# Side-chain recognition between a minibinder and an antibiotic biosynthesis monooxygenase

Target sequence: MFARITQFKMKPGMRDAAEAKMNELKDQIMGMEGMHSFTNVMNEDGTGFVVAVVQSKETSNANASKVAKLWGHFAEFLEGPPSPAGYDVVVHWDKG

Starting binder sequence: LSLRIYRKRVERIQRMLRRGDPRWFREFLRFKREYVRENPGRREIVRIAYLIARYARRNYDLAEVMLYMLESLLRLAEREEERRARSGQ

Predicted starting complex, target first:
């Protein structure tokens, strides 16, 4: 498994609008080939991360353009461009 | 030039980037220079254009994300101008 972890900073006051946009895009996000999990986290000052865990690095690379396009929908909510990085998953545990 | 024309230029630059044409950056710098000259008050678009010029030349993933953000902001600005034109008639 491979993780794309993307740092972002949201404009003040945009949390509800951005969350609504995320909910509109949920099926596109979760429907991406090889998607295992998607988690979005944020601090009170608007700094945050998206952690997208996918089947493989090859899957992440194949999805990269779709992911880039999805970030475009958030341009009005963000203070600047997000900073993506990729990691091999060492462990992934769900208490389920 | 209209925001629609600028947006279409960004779309052309995106296609160049996707096909691996290194001239995308030269065309982007030409876009930035012209856009900033004509639209200095559109702070968000101007800011992202400068960030692309500074950071995205040799970073394909960043360039792709930032060009989509730029295109999205231009589309929003275009829609805003269309609304004002209809309301101001």
């Amino acid at each position: 498994m491979f993780a794309r972890i993307t740092q972002f900073k949201m404009k003040p006051g945009m949390r509800d609008a951005a969350e609504a946009k995320m909910n509109e895009l949920k099926d596109q996000i979760m429907g991406m080939e090889g998607m295992h999990s998607f988690t979005n986290v944020m601090n009170e000052d608007g700094t945050g991360f998206v952690v997208a865990v996918v089947q493989s690095k090859e899957t992440s690379n194949a999805n990269a353009s779709k992911v880039a396009k999805l970030w475009g929908h958030f341009a009005e909510f963000l203070e600047g461009p997000p900073s993506p990085a990729g990691y091999d998953v060492v462990v992934h545990w769900d208490k389920g | 030039l209209s925001l629609r024309i600028y947006r279409k230029r960004v779309e052309r630059i995106q296609r160049m980037l996707r096909r691996g044409d290194p001239r995308w950056f030269r065309e982007f710098l030409r876009f930035k220079r012209e856009y900033v000259r004509e639209n200095p008050g559109r702070r968000e678009i101007v800011r992202i254009a400068y960030l692309i010029a500074r950071y995205a030349r040799r970073n394909y993933d960043l360039a792709e994300v930032m060009l989509y953000m730029l295109e999205s902001l231009l589309r929003l600005a275009e829609r805003e101008e269309e609304r004002r034109a209809r309301s101001g008639q």

The target is an antibiotic biosynthesis monooxygenase from Pseudomonadota, and the binder is a helical protein of 89 residues. The site comprises a target helix spanning A64 to E76, the following loop from L78 to P82, and nearby R4, K11 and P84. Its alanines, glycines and prolines offer a largely nonpolar surface, bordered by charged side chains.

In the starting design, binder helix 4 lies against the target helix and loop, while helix 3 reaches target K11, E79 and P81. All structures and effects on binding described here are computed predictions, and none is a measurement.

## 1. L62F

Predicted binding is greatly reduced by L62F. Binder L62, on helix 4, only grazes target P82, yet with phenylalanine there the complex cannot be modelled reliably. The rigid ring may be too large for the space, although so light a contact does not establish the cause. The starting design remains the running best.

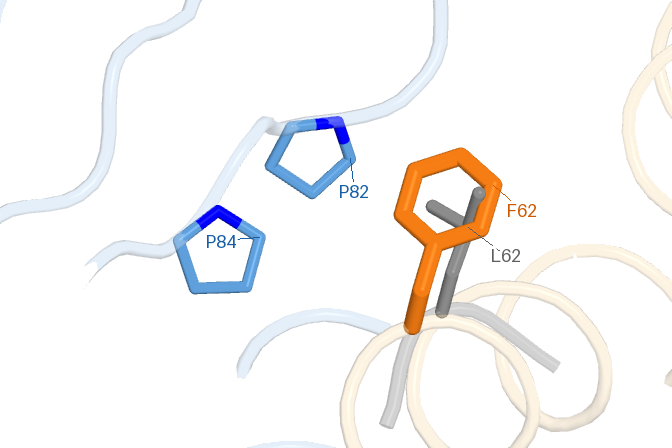
Binder L62F near target P82 and P84, with the old side chain in gray, the new one in orange and target residues in blue. Throughout, dashed lines are the polar contacts of just the one model drawn; the text counts only contacts that most of the models share.

## 2. E44Q/R47T/E64H

E44Q/R47T/E64H is predicted to be severely damaging. In the running best, binder E44 forms a salt bridge with target K11, binder R47 hydrogen-bonds to the backbone of target E79, and binder E64 hydrogen-bonds to target S65. The variant alters all these polar groups and has no dependable docking position. The loss cannot be assigned to any one mutation.

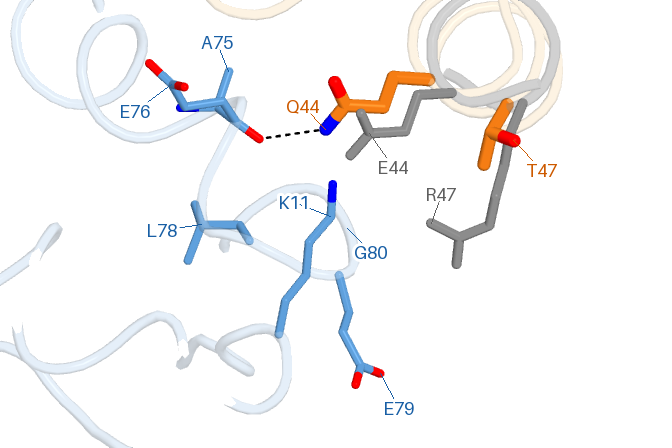
Binder E44Q and R47T, with target K11, E79 and neighbouring residues.

## 3. E44D

With E44D, predicted affinity increases. Aspartate keeps the negative charge on helix 3 but is a methylene shorter, and the salt bridge to target K11 disappears. Elsewhere, binder L73 gains packing against target E76. A small adjustment in how the helices sit may outweigh the lost ion pair, since exposed salt bridges often contribute little. This variant becomes the running best.

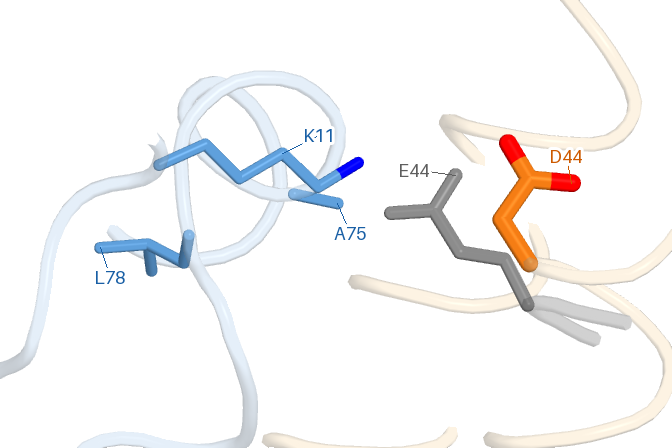
Binder E44D beside target K11, A75 and L78.

## 4. E64S

The predicted effect of E64S is negative. Binder E64, on helix 4, hydrogen-bonds to target S65 and rests against target S65 and A68. Serine retains only a glancing contact with that alanine. Both the bond and the packing are lost, so this variant alone cannot show which matters more.

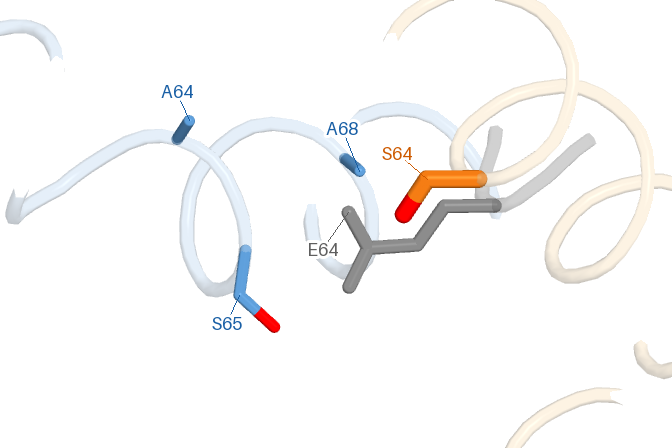
Binder E64S opposite target A64, S65 and A68.

## 5. M66A/Y68H

Predicted affinity decreases sharply with M66A/Y68H. Before the change, binder M66 covers target P81, and binder Y68 lies across target A68 and K69. Both replacements are smaller, and no convincing arrangement of the complex emerges. Loss of nonpolar surface on helix 4 is a plausible cause, but the contributions of the two mutations are not separated.

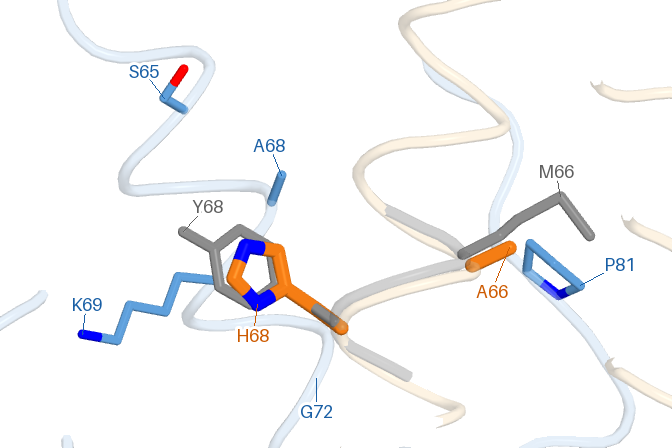
Binder M66A and Y68H, with target A68, K69 and P81 among the residues drawn.

## 6. V65I

V65I leaves predicted binding essentially unchanged. Binder V65, on helix 4, sits against target A68 and P82. Isoleucine keeps the β-branched shape and these contacts, and also reaches target W71 and P84. The larger side chain fits, but its wider contact brings no clear benefit here, and the running best keeps valine.

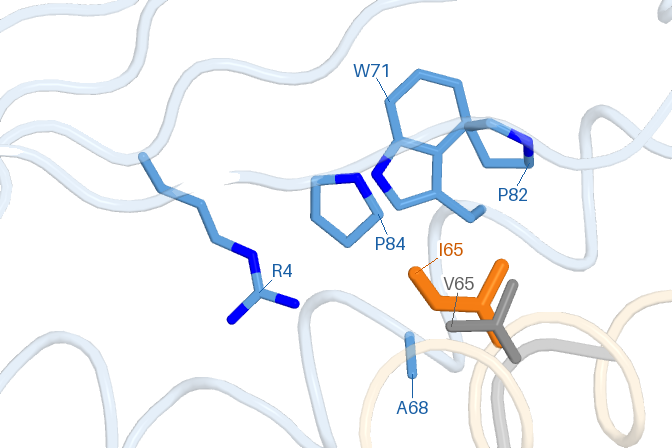
Binder V65I among target A68, W71, P82 and P84.

## 7. D61E

D61E is predicted to be advantageous. Binder D61, on helix 4, has no persistent partner, whereas glutamate forms a salt bridge with target R4. The charge is the same, so the gain probably comes from reach: an extra methylene brings the carboxylate within range of the guanidinium group. The running best now carries E44D/D61E.

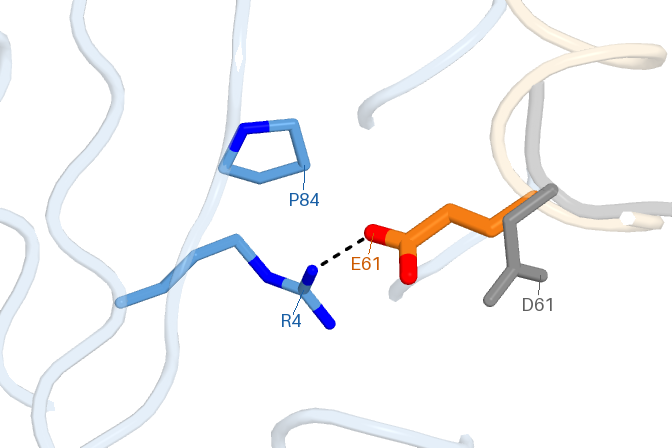
Binder D61E next to target R4 and P84.

## 8. R47A/E61D

R47A/E61D has a strongly negative predicted effect. It removes the binder arginine that bonds to the backbone of target E79 and shortens the acid that pairs with target R4. The binder can no longer be placed with confidence. Since E61D simply restores the aspartate of variant 3, R47A is the only difference from that design, which points to the arginine as important for docking in this background.

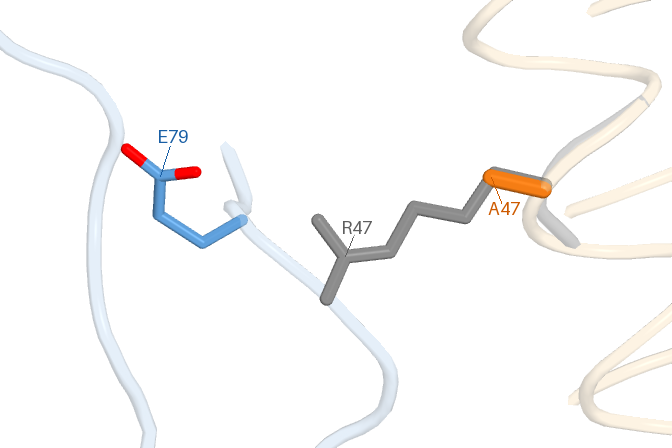
Binder R47A near target E79, with the variant laid onto the earlier design's pose.

## 9. Y68I

Y68I greatly reduces predicted binding. The binder's tyrosine spans target A68 and K69, but isoleucine reaches only the alanine, and the binder shifts. Its hydrogen bonds to target S65 and the E79 backbone are lost, as is its salt bridge to target R4, while binder R47 approaches the like charge of target K11.

New packing of binder I48 against target A75, and of binder L51 against target G80, does not compensate. The broad aromatic ring appears to help hold the whole interface in register.

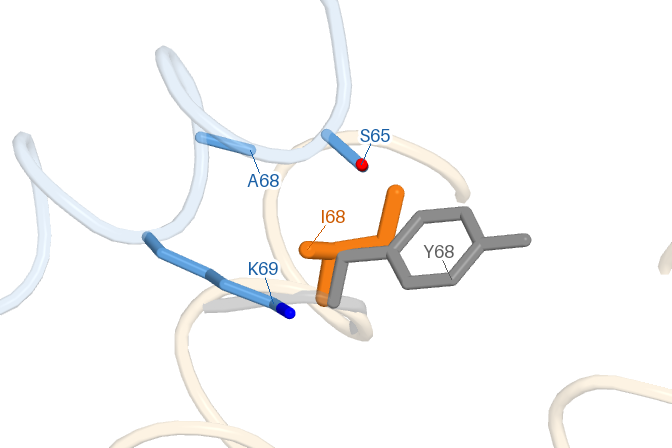
Binder Y68I against target S65, A68 and K69, with the old binder laid onto the new pose.

## 10. I48K/M69T

Predicted binding is much reduced for I48K/M69T. Binder I48, on helix 3, lightly brushes target P81, and binder M69, on helix 4, fits against target A75 and P81. The variant yields no reliable binding mode. A charge beside this nonpolar patch could be costly, as could a short polar residue in place of methionine, and either or both may be responsible.

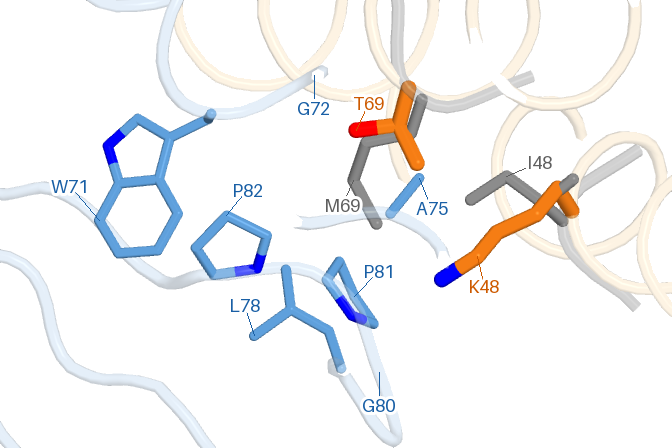
Binder I48K and M69T around target A75, P81 and their neighbours.

## 11. L51Y/M66Q

L51Y/M66Q is predicted to be tolerated, with no clear gain. Both binder positions still contact target P81. In addition, binder R47 forms a salt bridge with target E79, binder V65 meets target W71, and binder M69 meets target P82. A tyrosine ring and the methylenes of glutamine can apparently cover the proline about as well as the original pair. Neither mutation is carried forward.

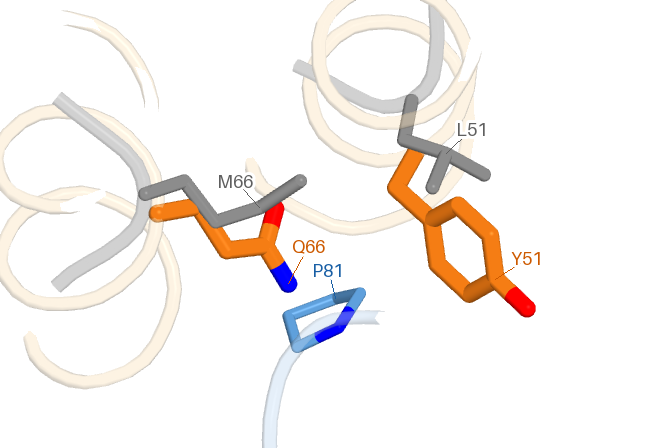
Binder L51Y and M66Q beside target P81.

## 12. I48L/V65I

Predicted binding is improved by I48L/V65I. Binder I65 again extends the valine's contacts to target W71 and P84, while binder L48 gives up the isoleucine's faint contact with target P81. V65I alone is neutral in variant 6, which lacks D61E, so the gain may arise from I48L, from the pair, or from the changed background. Both mutations join the running best.

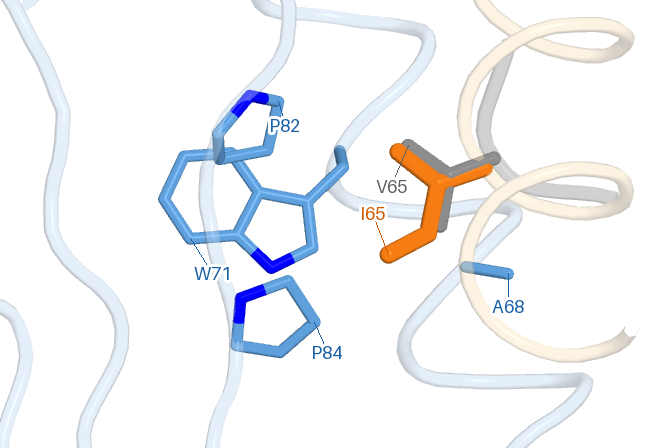
Binder V65I with target A68, W71, P82 and P84.

## 13. E64L

The predicted effect of E64L is neutral. Leucine cannot hydrogen-bond to target S65, but it preserves the packing against target S65 and A68. Binder L73 also loses contact with target E76. Set beside the unfavourable serine of variant 4, this suggests that binder position 64 needs bulk more than a hydrogen bond. The running best is unchanged.

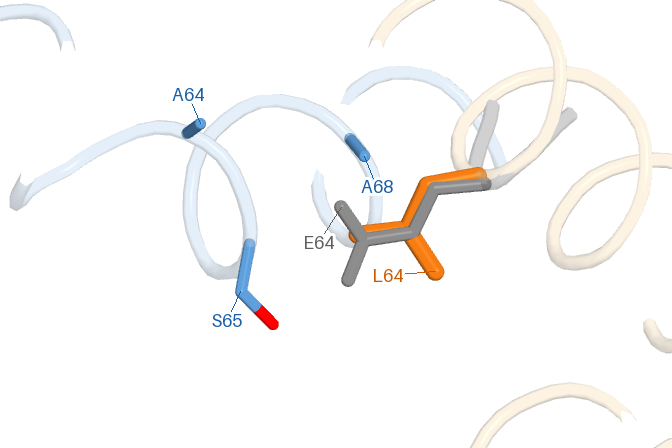
Binder E64L facing target A64, S65 and A68.

## 14. I5R

Predicted affinity stays about the same with I5R. Binder position 5 lies on helix 1, and neither residue makes a lasting contact with the target. Distance from the site probably explains why so large a chemical change has so little effect. The mutation is not retained.

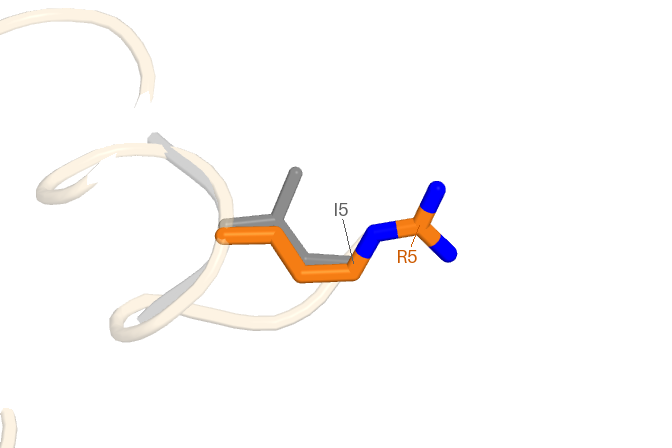
Binder I5R, with no target residue close enough to be drawn.

## 15. E61K/L76Y

E61K/L76Y is predicted to be highly damaging. In the running best, binder E61 pairs with target R4 and leans on target P84. Lysine loses both interactions and only skims target N61. Binder Y76 contacts target E76, as the leucine does. Charge reversal near the target's arginine is the likelier cause, although a cost from the tyrosine cannot be excluded.

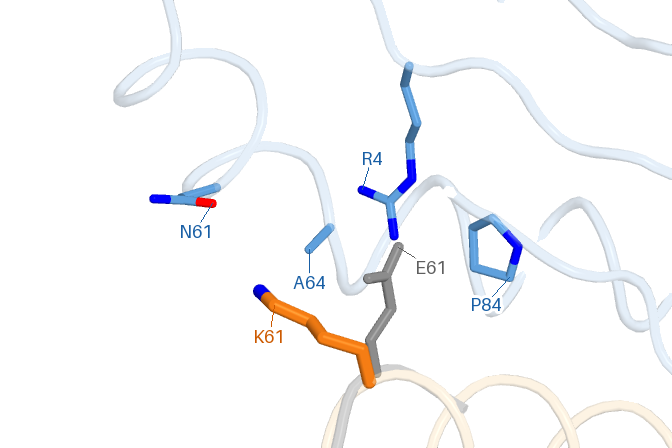
Binder E61K near target R4, N61, A64 and P84.

## 16. R18E/D44E/E64L

The predicted effect of R18E/D44E/E64L is positive. On helix 1, binder R18 has no stable partner, but E18 hydrogen-bonds to target S65. Binder L64 gives up the glutamate's contacts with target S65 and A68 and settles against target A64. Binder D44 has by now regained the salt bridge to target K11, and E44 keeps it. Elsewhere, binder L48 and E61 gain packing against target P81 and R4 respectively, and binder L73 parts from target E76.

One reading is a division of labour, in which binder E18 supplies the hydrogen bond and L64 the nonpolar contact. E64L alone is neutral, however, and the other mutations are not tested separately in this background, so the credit belongs to the combination. It becomes the running best.

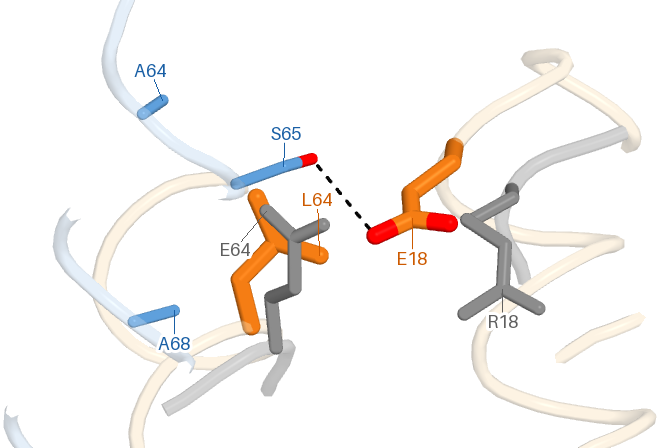
Binder R18E and E64L alongside target A64, S65 and A68.

## 17. L51D

With L51D, predicted binding is effectively unchanged. Binder L51, on helix 3, rests on target P81, which aspartate scarcely reaches. The contacts do not fully explain this tolerance, though binder L48, M66 and M69 may cover the proline sufficiently. The running best keeps leucine.

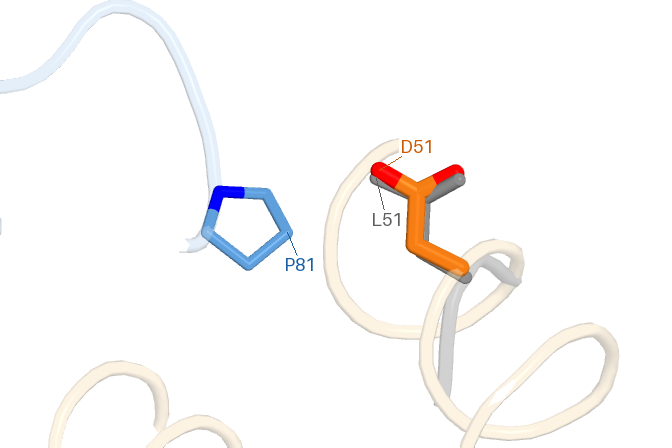
Binder L51D next to target P81.

## 18. M69L

M69L is predicted to be tolerated, without improvement. Leucine keeps the methionine's contacts with target A75 and P81 but loses target P82, while binder S72 gains packing against target G72. A sizeable hydrophobic side chain seems sufficient here, with no special need for sulfur. The mutation is not carried forward.

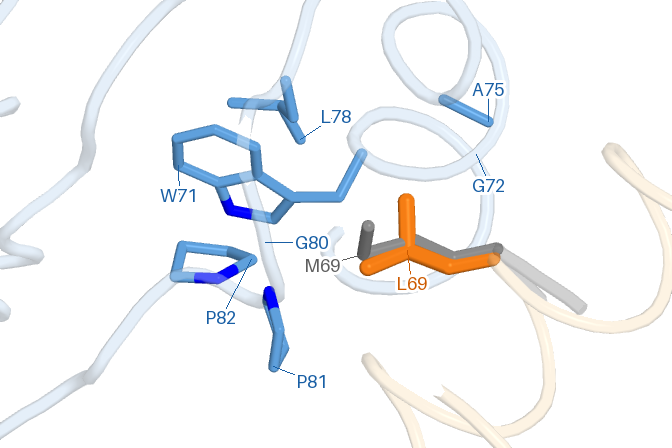
Binder M69L among target G72, A75, P81, P82 and adjacent residues.

## The overall best design

Variant 16 is the best of the series, with predicted binding greatly improved over the start. It carries R18E/I48L/D61E/E64L/V65I, with binder position 44 restored to glutamate, and its interface is modelled with confidence.

Final binder sequence: LSLRIYRKRVERIQRMLERGDPRWFREFLRFKREYVRENPGRREIVRLAYLIARYARRNYELALIMLYMLESLLRLAEREEERRARSGQ

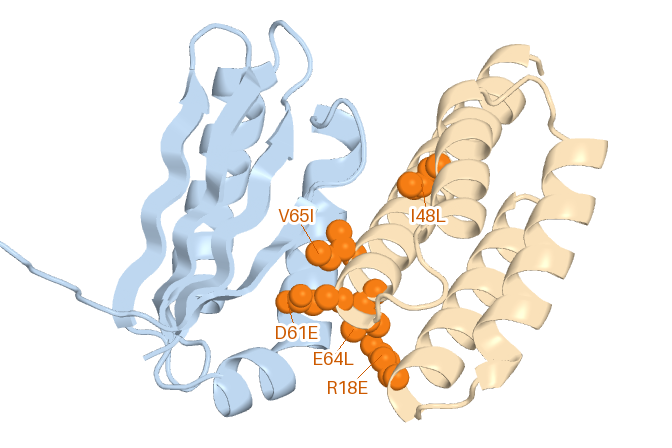
The final complex, with the target in pale blue, the binder in pale orange and side chains that differ from the start as orange spheres.

## What this target wants from a binder

The predictions favour a largely hydrophobic face on binder helix 4, laid along the target helix and its proline-rich loop. Binder position 68 suits tyrosine, whose ring spans target A68 and K69. Binder position 69 accepts methionine or leucine against target A75 and P81, and position 65 accepts valine or isoleucine, the latter also reaching target W71 and P84. Binder position 64 prefers a side chain long enough to pack, such as glutamate or leucine. Binder S72, L73 and L76 extend the interface, but their individual importance is untested.

Around this core, the predictions favour glutamate at binder position 61, which has the charge and length to reach target R4. Either acid at binder position 44 can pair with target K11, and binder E18, in combination with L64, provides a partner for target S65. Binder R47 is prudent to keep: its removal is predicted to be damaging in an earlier background, although it is not among the final contacts. Binder positions 5 and 51 appear permissive.

The predictions disfavour phenylalanine at binder position 62, serine at 64 and isoleucine at 68. On the less direct evidence of combined mutations, they also argue against lysine at 48 or 61 and short side chains at 66 or 69. Added contacts do not by themselves ensure better predicted binding, so each mutation is best judged together with its neighbours.